The target is an archaeal glutaredoxin.

Target sequence: MKAEIWTWRACPYCKKAKQILKKNKIEFTEHVMDHNQAELTKIQHKYDHYTVPIILLGRKFIGGCDELIELEKSGKLN

Starting minibinder sequence: SITLILTEEEVMEVFERGMEAESKRDERRLLRLLARLARRNGVSEEEARKILRSILRDPEKYMSPENMRENEDGTYSITFLVN

A model of the two together, with the target as the first chain:
């Protein structure tokens, strides 16, 4: 399973989400959106999610860090 | 609303502590940090307590363009809703 994540540098939830993905050995592509607000706006409108991070697992939008934490806690990562 | 100007390191520390707070001790430690940062920004300790409660309620909210902006000097302006 491969993840995709849109982040900012100064974002602790983004840092936590990446830590969770690494801990669970999930490969991911990170899109750092600092200085690319136009593209971030497009992604936010596409998924109707207006905070960072924005996370896909296996091409499925799951939400942000809170949703990833819940998936880890429930044993549904991998 | 209340705006604080923070460095990248201060943003990370405030919101990491907010995300990870589990005890009254954690909350008191975060309040001490917030009070210090608030004072630098001309914001009262009473207002810092309101900021603490807002962060503890929903810290991810502030990771949005409506609440956080990067300034030209590399600091961040964070706008807190404190009602």
């Amino acid at each position: 399973m491969k993840a995709e994540i849109w982040t900012w540098r100064a974002c602790p939830y983004c840092k936590k989400a990446k830590q969770i993905l690494k801990k669970n050995k999930i490969e991911f592509t990170e899109h750092v959106m600092d200085h690319n607000q136009a593209e971030l706006t497009k992604i936010q409108h596409k998924y109707d999610h207006y905070t960072v991070p924005i996370i896909l697992l296996g091409r499925k939008f799951i939400g942000g860090c809170d949703e990833l934490i819940e998936l880890e806690k429930s044993g549904k990562l991998n | 609303s209340i705006t604080l100007i923070l460095t990248e390191e201060e943003v990370m520390e405030v919101f990491e502590r907010g995300m990870e707070a589990e005890s009254k001790r954690d909350e008191r430690r975060l309040l001490r940090l917030l009070a210090r940062l608030a004072r630098r920004n001309g914001v009262s300790e009473e207002e810092a307590r309101k900021i603490l409660r807002s962060i503890l309620r929903d810290p991810e909210k502030y990771m949005s363009p409506e609440n956080m902006r990067e300034n030209e000097d590399g600091t961040y302006s964070i706008t807190f809703l404190v009602n």

All structures and binding outcomes described here are computed predictions, not measurements.

Q: What happens when the starting binder takes Val43 to Ala, Pro65 to Ser and Met68 to Tyr?

A: Predicted binding is stronger. On strand 2, Tyr68 keeps methionine's contacts with target Trp8 and Ala10 and adds a hydrogen bond to the Ala10 backbone. Loop position 65 trades contact with target Trp8 for a hydrogen bond to Gln37, and binder Glu60 gains one to the target's Cys65 backbone. Position 43 makes no steady contact. The new bonds may explain the gain, though no mutation is isolated. This variant becomes the template, the design that further mutations build on.

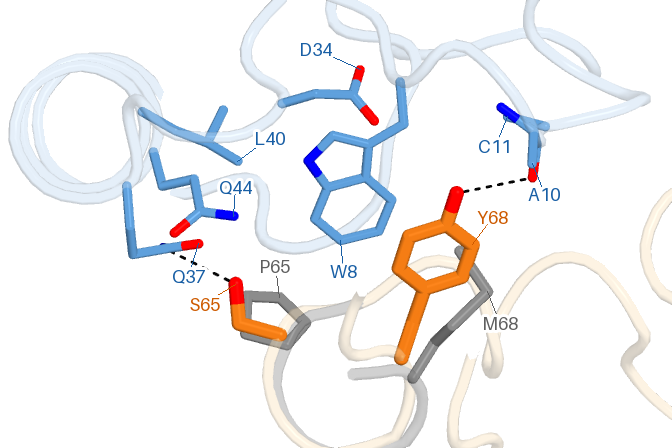
Pro65 to Ser and Met68 to Tyr, with old side chains gray, new ones orange and target residues, including Trp8, Ala10 and Gln37, blue. Dashes in these pictures mark polar contacts in a single prediction; the text goes by what most predictions agree on, which may be fewer bonds.

Q: How does the template respond to Glu16 to Leu and Glu60 to Ile?

A: The modelled interaction gets much weaker, with no reliable placement of the binder. Hydrocarbon side chains can make neither the salt bridge from Glu16, on helix 1, to target Lys15 nor a side-chain hydrogen bond from loop position 60 to target Cys65. Either loss could matter. The template stays.

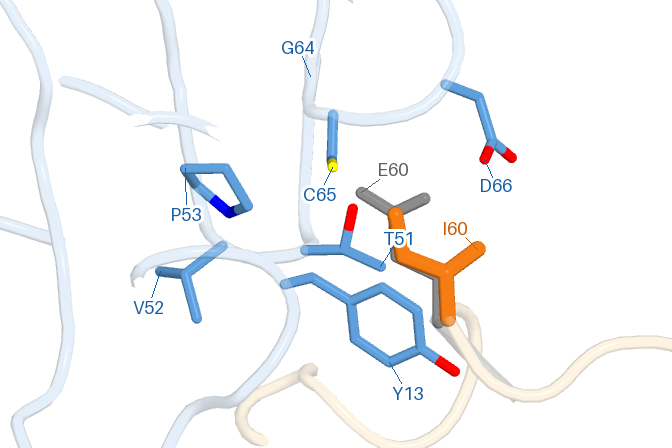
Glu60 to Ile beside target Tyr13, Cys65 and Asp66.

Q: What about Ser64 to Phe with Tyr68 to Trp?

A: Predicted binding is far weaker, leaving the pose uncertain, and both are dropped. Loop residue Ser64 rests against target Thr51, where a ring may not fit. Tryptophan also lacks the tyrosine hydroxyl that can bond to target Ala10.

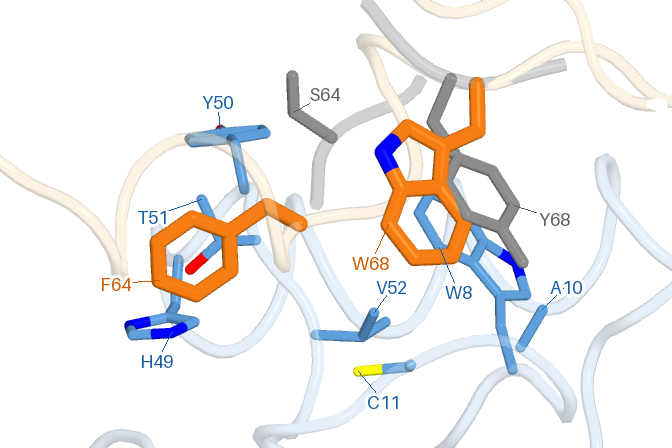
Ser64 to Phe and Tyr68 to Trp, overlaid on the template's pose near target Trp8, Ala10 and Thr51.

Q: What follows from Glu8 to Gln and Phe15 to Tyr?

A: The modelled interaction weakens sharply, and the template stands. These helix 1 positions originally touch target Ala10 and Pro12, respectively. Removing a charge near target Arg9 or adding a hydroxyl to a nonpolar contact could hurt, but there is no trustworthy structure to show which.

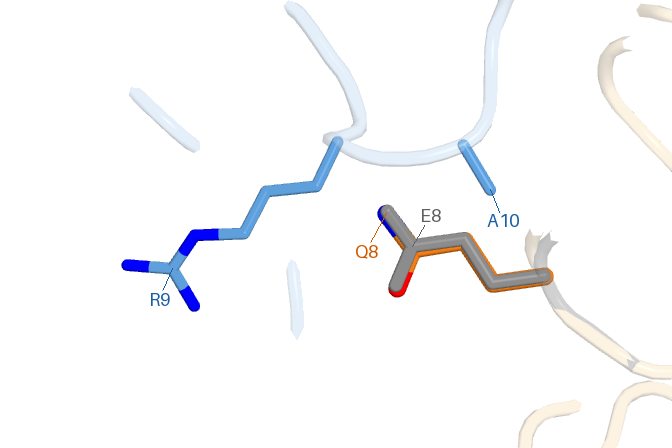
Glu8 to Gln, overlaid on the template's pose beside target Arg9 and Ala10.

Q: How do Met63 to Phe and Leu81 to Val fare?

A: Predicted binding is stronger, making this the template. Loop residue Phe63 keeps the contacts with target Cys11, Pro12 and Tyr13 and the backbone-to-backbone hydrogen bond with Val52, though it loses methionine's packing against Val52. A rigid ring may suit this patch better. Position 81 has no lasting contact, but its contribution cannot be excluded.

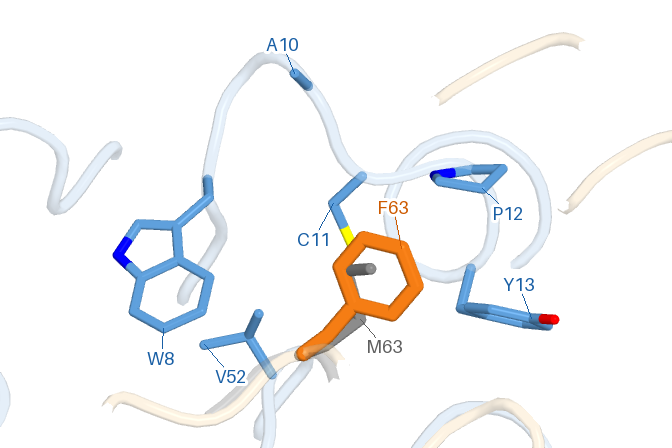
Met63 to Phe among target Cys11, Pro12, Tyr13 and Val52.

Q: What comes of Phe63 to Met, Ser65 to Pro and Tyr68 to Gln?

A: Predicted binding is much weaker, no dependable complex emerges, and the variant is set aside. Met63 and Pro65 both occur in the starting design, which does dock. Suspicion therefore falls on Gln68, whose polar amide may be a poor partner for target Trp8 and Ala10.

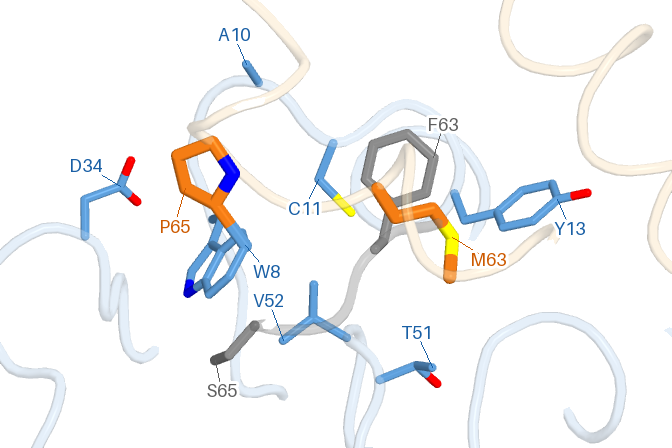
Phe63 to Met and Ser65 to Pro near target Trp8, Tyr13 and Val52.

Q: And Phe63 to Met with Tyr68 to Met?

A: The modelled interaction gets weaker, so the template keeps both rings. The methionines touch the same target residues as the aromatics, but position 68 loses its hydrogen bond to target Ala10, and binder Glu60 stops packing against target Cys65. These losses, or greater side-chain flexibility, may account for the decline.

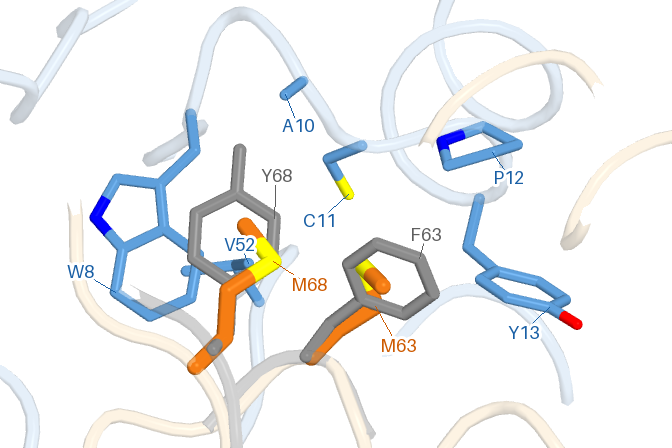
Phe63 to Met and Tyr68 to Met beside target Trp8, Ala10 and Pro12.

Q: What do Met12 to Val, Glu16 to Asp and Ser64 to Gln do?

A: They make predicted binding far weaker, with no settled pose, and none is kept. Met12 reaches from helix 1 to target Ala10, Cys11, Pro12 and Lys15, a span valine probably cannot cover. Aspartate may fall short of target Lys15, while glutamine may crowd Thr51.

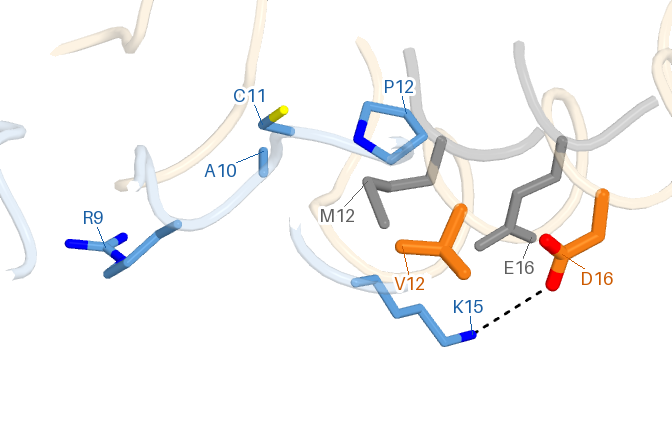
Met12 to Val and Glu16 to Asp facing target Ala10, Pro12 and Lys15.

Q: How does a variant with Phe15 to Ile, Ser64 to His and Tyr76 to Phe compare?

A: Its modelled interaction is much weaker, and it is discarded. In the template, Phe15 meets target Pro12 and Tyr13, Ser64 meets Thr51, and Tyr76, on strand 3, meets Ala10. Losing the ring at 15 or enlarging 64 could be responsible, but the new geometry is too uncertain to tell.

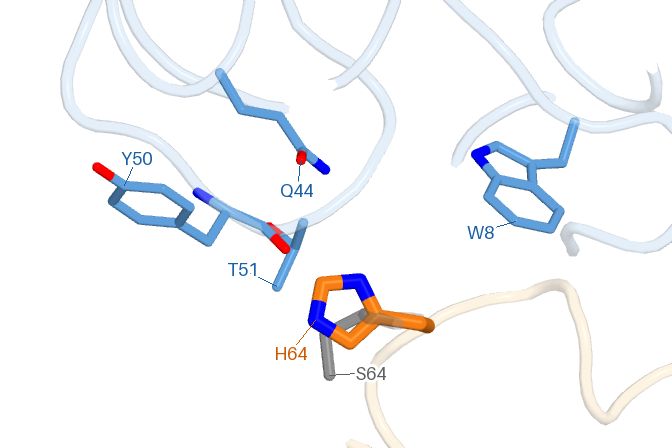
Ser64 to His near target Trp8, Tyr50 and Thr51.

Q: What is the effect of Glu60 to Ile with Asn67 to Phe?

A: Predicted binding is stronger, and both mutations enter the template. Glu60 bonds to the backbone of target Cys65 and Asp66, but sits near the negative charges of Asp66 and Glu67. Ile60 gives up those bonds and lies against target Tyr13 and Thr51, plausibly relieving repulsion. Loop position 67 makes no steady contact. In hindsight, Glu16 to Leu looks the likelier problem in the earlier Ile60 variant, although the templates differ.

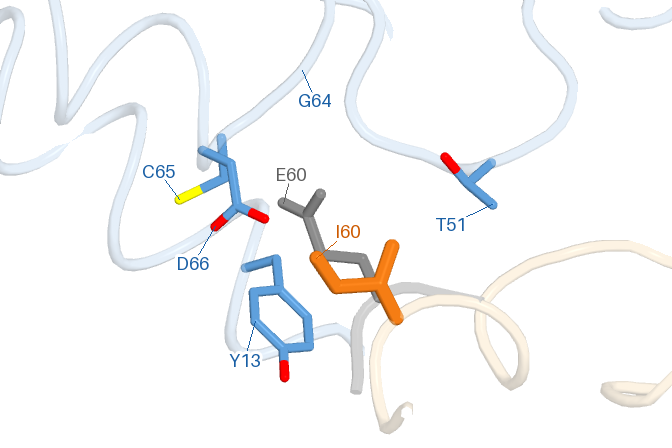
Glu60 to Ile beside target Tyr13, Thr51 and Asp66.

Q: What happens with Gly18 to Ala and Lys24 to Glu?

A: Predicted binding is essentially unchanged. These positions, on helices 1 and 2, have no consistent contact with the target before or after, which fits the result. The template is retained.

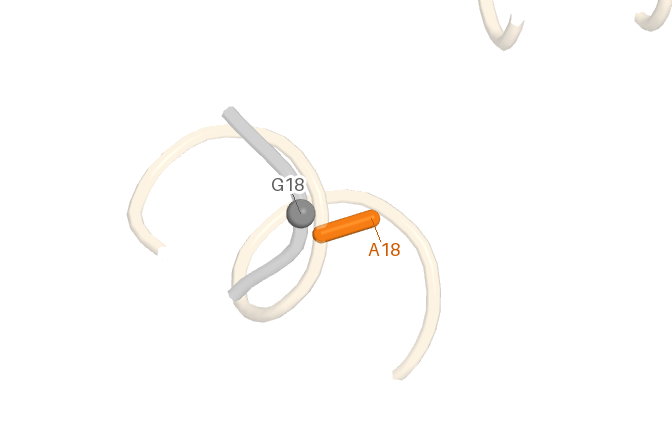
Gly18 to Ala, with no target residue close enough to draw.

Q: Where do Pro59 to Val, Ser64 to Phe and Tyr68 to Val lead?

A: The modelled interaction gets far weaker, and the binder cannot be placed reliably. The variant replaces a loop proline touching target Tyr13, adds bulk beside Thr51, and removes the tyrosine that meets Trp8 and bonds to Ala10. Any of these could contribute, and none is carried forward.

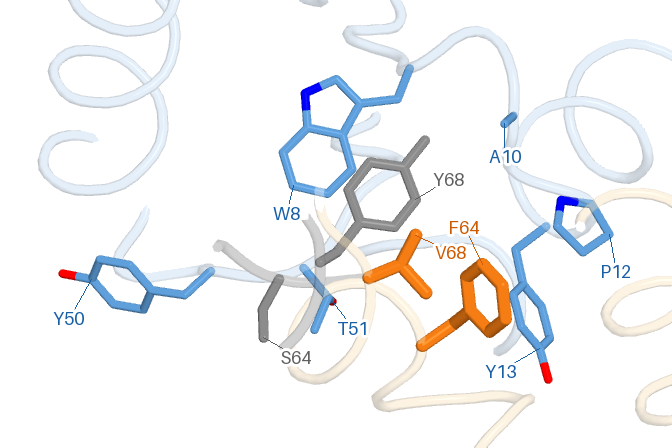
Ser64 to Phe and Tyr68 to Val, overlaid on the template's pose near target Trp8, Ala10 and Thr51.

Q: What about Lys24 to Glu, Lys61 to Arg and Tyr76 to Ile?

A: The modelled interaction gets stronger, giving a new template. Yet none of the new side chains steadily touches the target. Loop residue Lys61's glancing contact with target Thr51 disappears, as does Tyr76's contact with Ala10. Elsewhere, binder Glu70 gains contact with target His35, while binder Glu16 and Tyr68 lose packing against Pro12 and Ala10, respectively. These shifts do not clearly explain the gain.

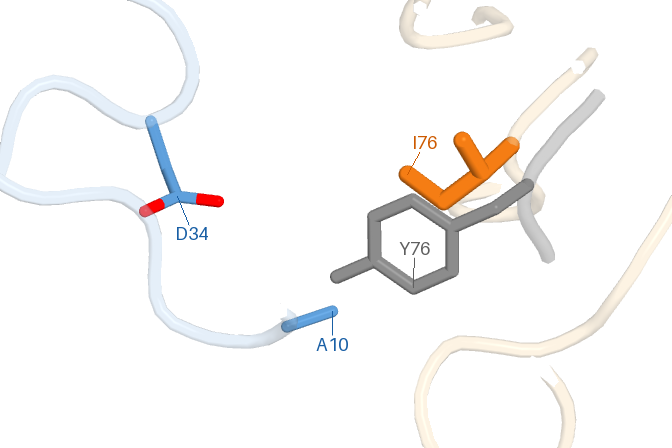
Tyr76 to Ile near target Ala10 and Asp34.

Q: How do Phe63 to Leu, Ser64 to Glu and Glu70 to Asp fare?

A: Predicted binding is much weaker, so the template stays. Leu63 keeps the backbone bond to target Val52 and touches Tyr13 and Thr51, but leaves Cys11 and Pro12. Glu64 only grazes the target, and binder Ser65 loses its bond to target Gln37. On strand 2, Asp70 still meets target Asp34 and His35, suggesting that the damage lies mainly in the loop.

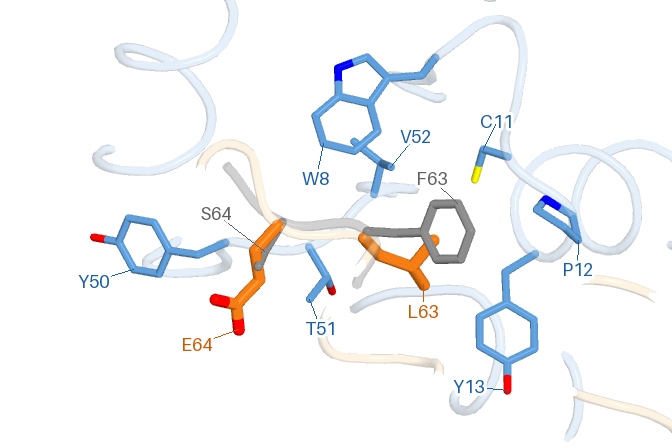
Phe63 to Leu and Ser64 to Glu among target Cys11, Pro12, Tyr13 and Thr51.

Q: What results from Glu16 to Asn, Ile60 to Leu and Ser65 to Val?

A: The modelled interaction weakens greatly, without a credible docked arrangement, and all three are dropped. Asparagine cannot form the salt bridge to target Lys15, valine has no hydroxyl to offer Gln37, and leucine may fit differently against Tyr13 and Thr51. Their effects cannot be separated.

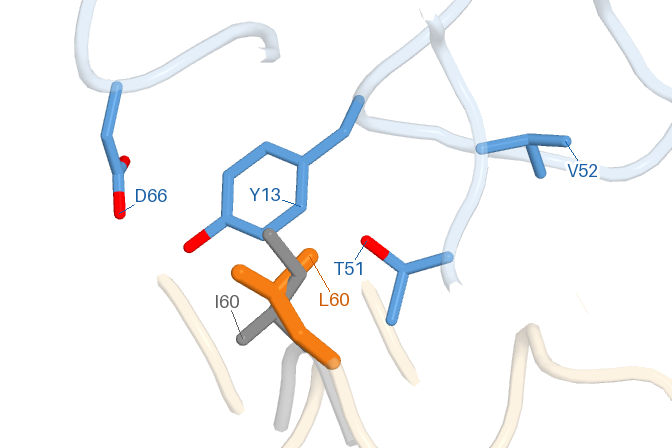
Ile60 to Leu beside target Tyr13 and Thr51.

Q: How does the template respond to Glu8 to Asp and Phe63 to His?

A: Predicted binding is far weaker, the pose is unresolved, and neither is kept. Shortening Glu8 may strain its salt bridge with target Arg9, while the more polar histidine may suit target Cys11, Pro12 and Tyr13 less well.

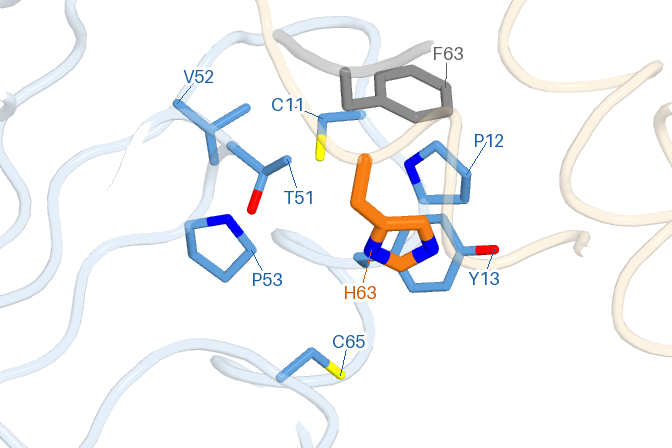
Phe63 to His, overlaid on the template's pose among target Cys11, Pro12 and Tyr13.

The best design overall is the template that acquires Lys24 to Glu, Lys61 to Arg and Tyr76 to Ile. It also carries Ala43, Ile60, Phe63, Ser65, Phe67, Tyr68 and Val81. Its predicted binding is far stronger than the starting design's, and its interface is modelled with confidence.

Final sequence: SITLILTEEEVMEVFERGMEAESERDERRLLRLLARLARRNGASEEEARKILRSILRDPIRYFSSEFYRENEDGTISITFVVN

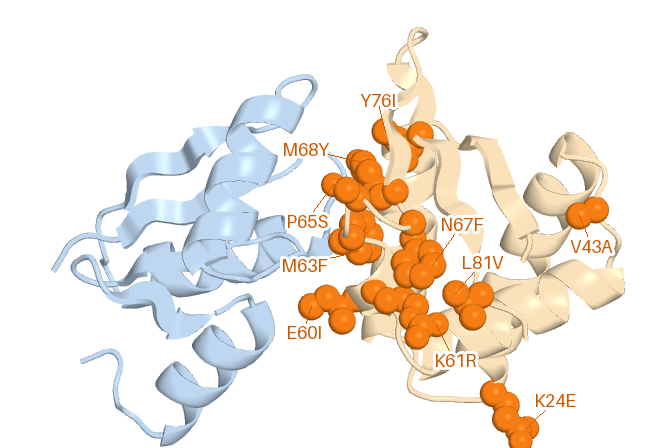
The final complex, with the target pale blue, the binder pale orange and side chains that differ from the start as orange spheres.

Against this target, the predictions favor a nonpolar cover over Ala10, Cys11, Pro12 and Tyr13, supplied by binder Val11, Met12, Phe15 and Met19 on helix 1 and Pro59, Ile60 and Phe63 in the loop. They favor phenylalanine at 63, its backbone bonded to target Val52, and tyrosine at 68 against target Trp8. Around this core, the preferred design pairs binder Glu8 and Glu16 with target Arg9 and Lys15, binder Ser65 with target Gln37, and binder Glu70 with target His35, keeping a small serine at 64 beside target Thr51.

Because the mutations come in groups, the cautions are inferences. The predictions argue against enlarging binder position 64, shortening or neutralizing the glutamates at 8 and 16, replacing the aromatics at 15, 63 and 68, or leaving a negative charge at 60 near target Asp66 and Glu67.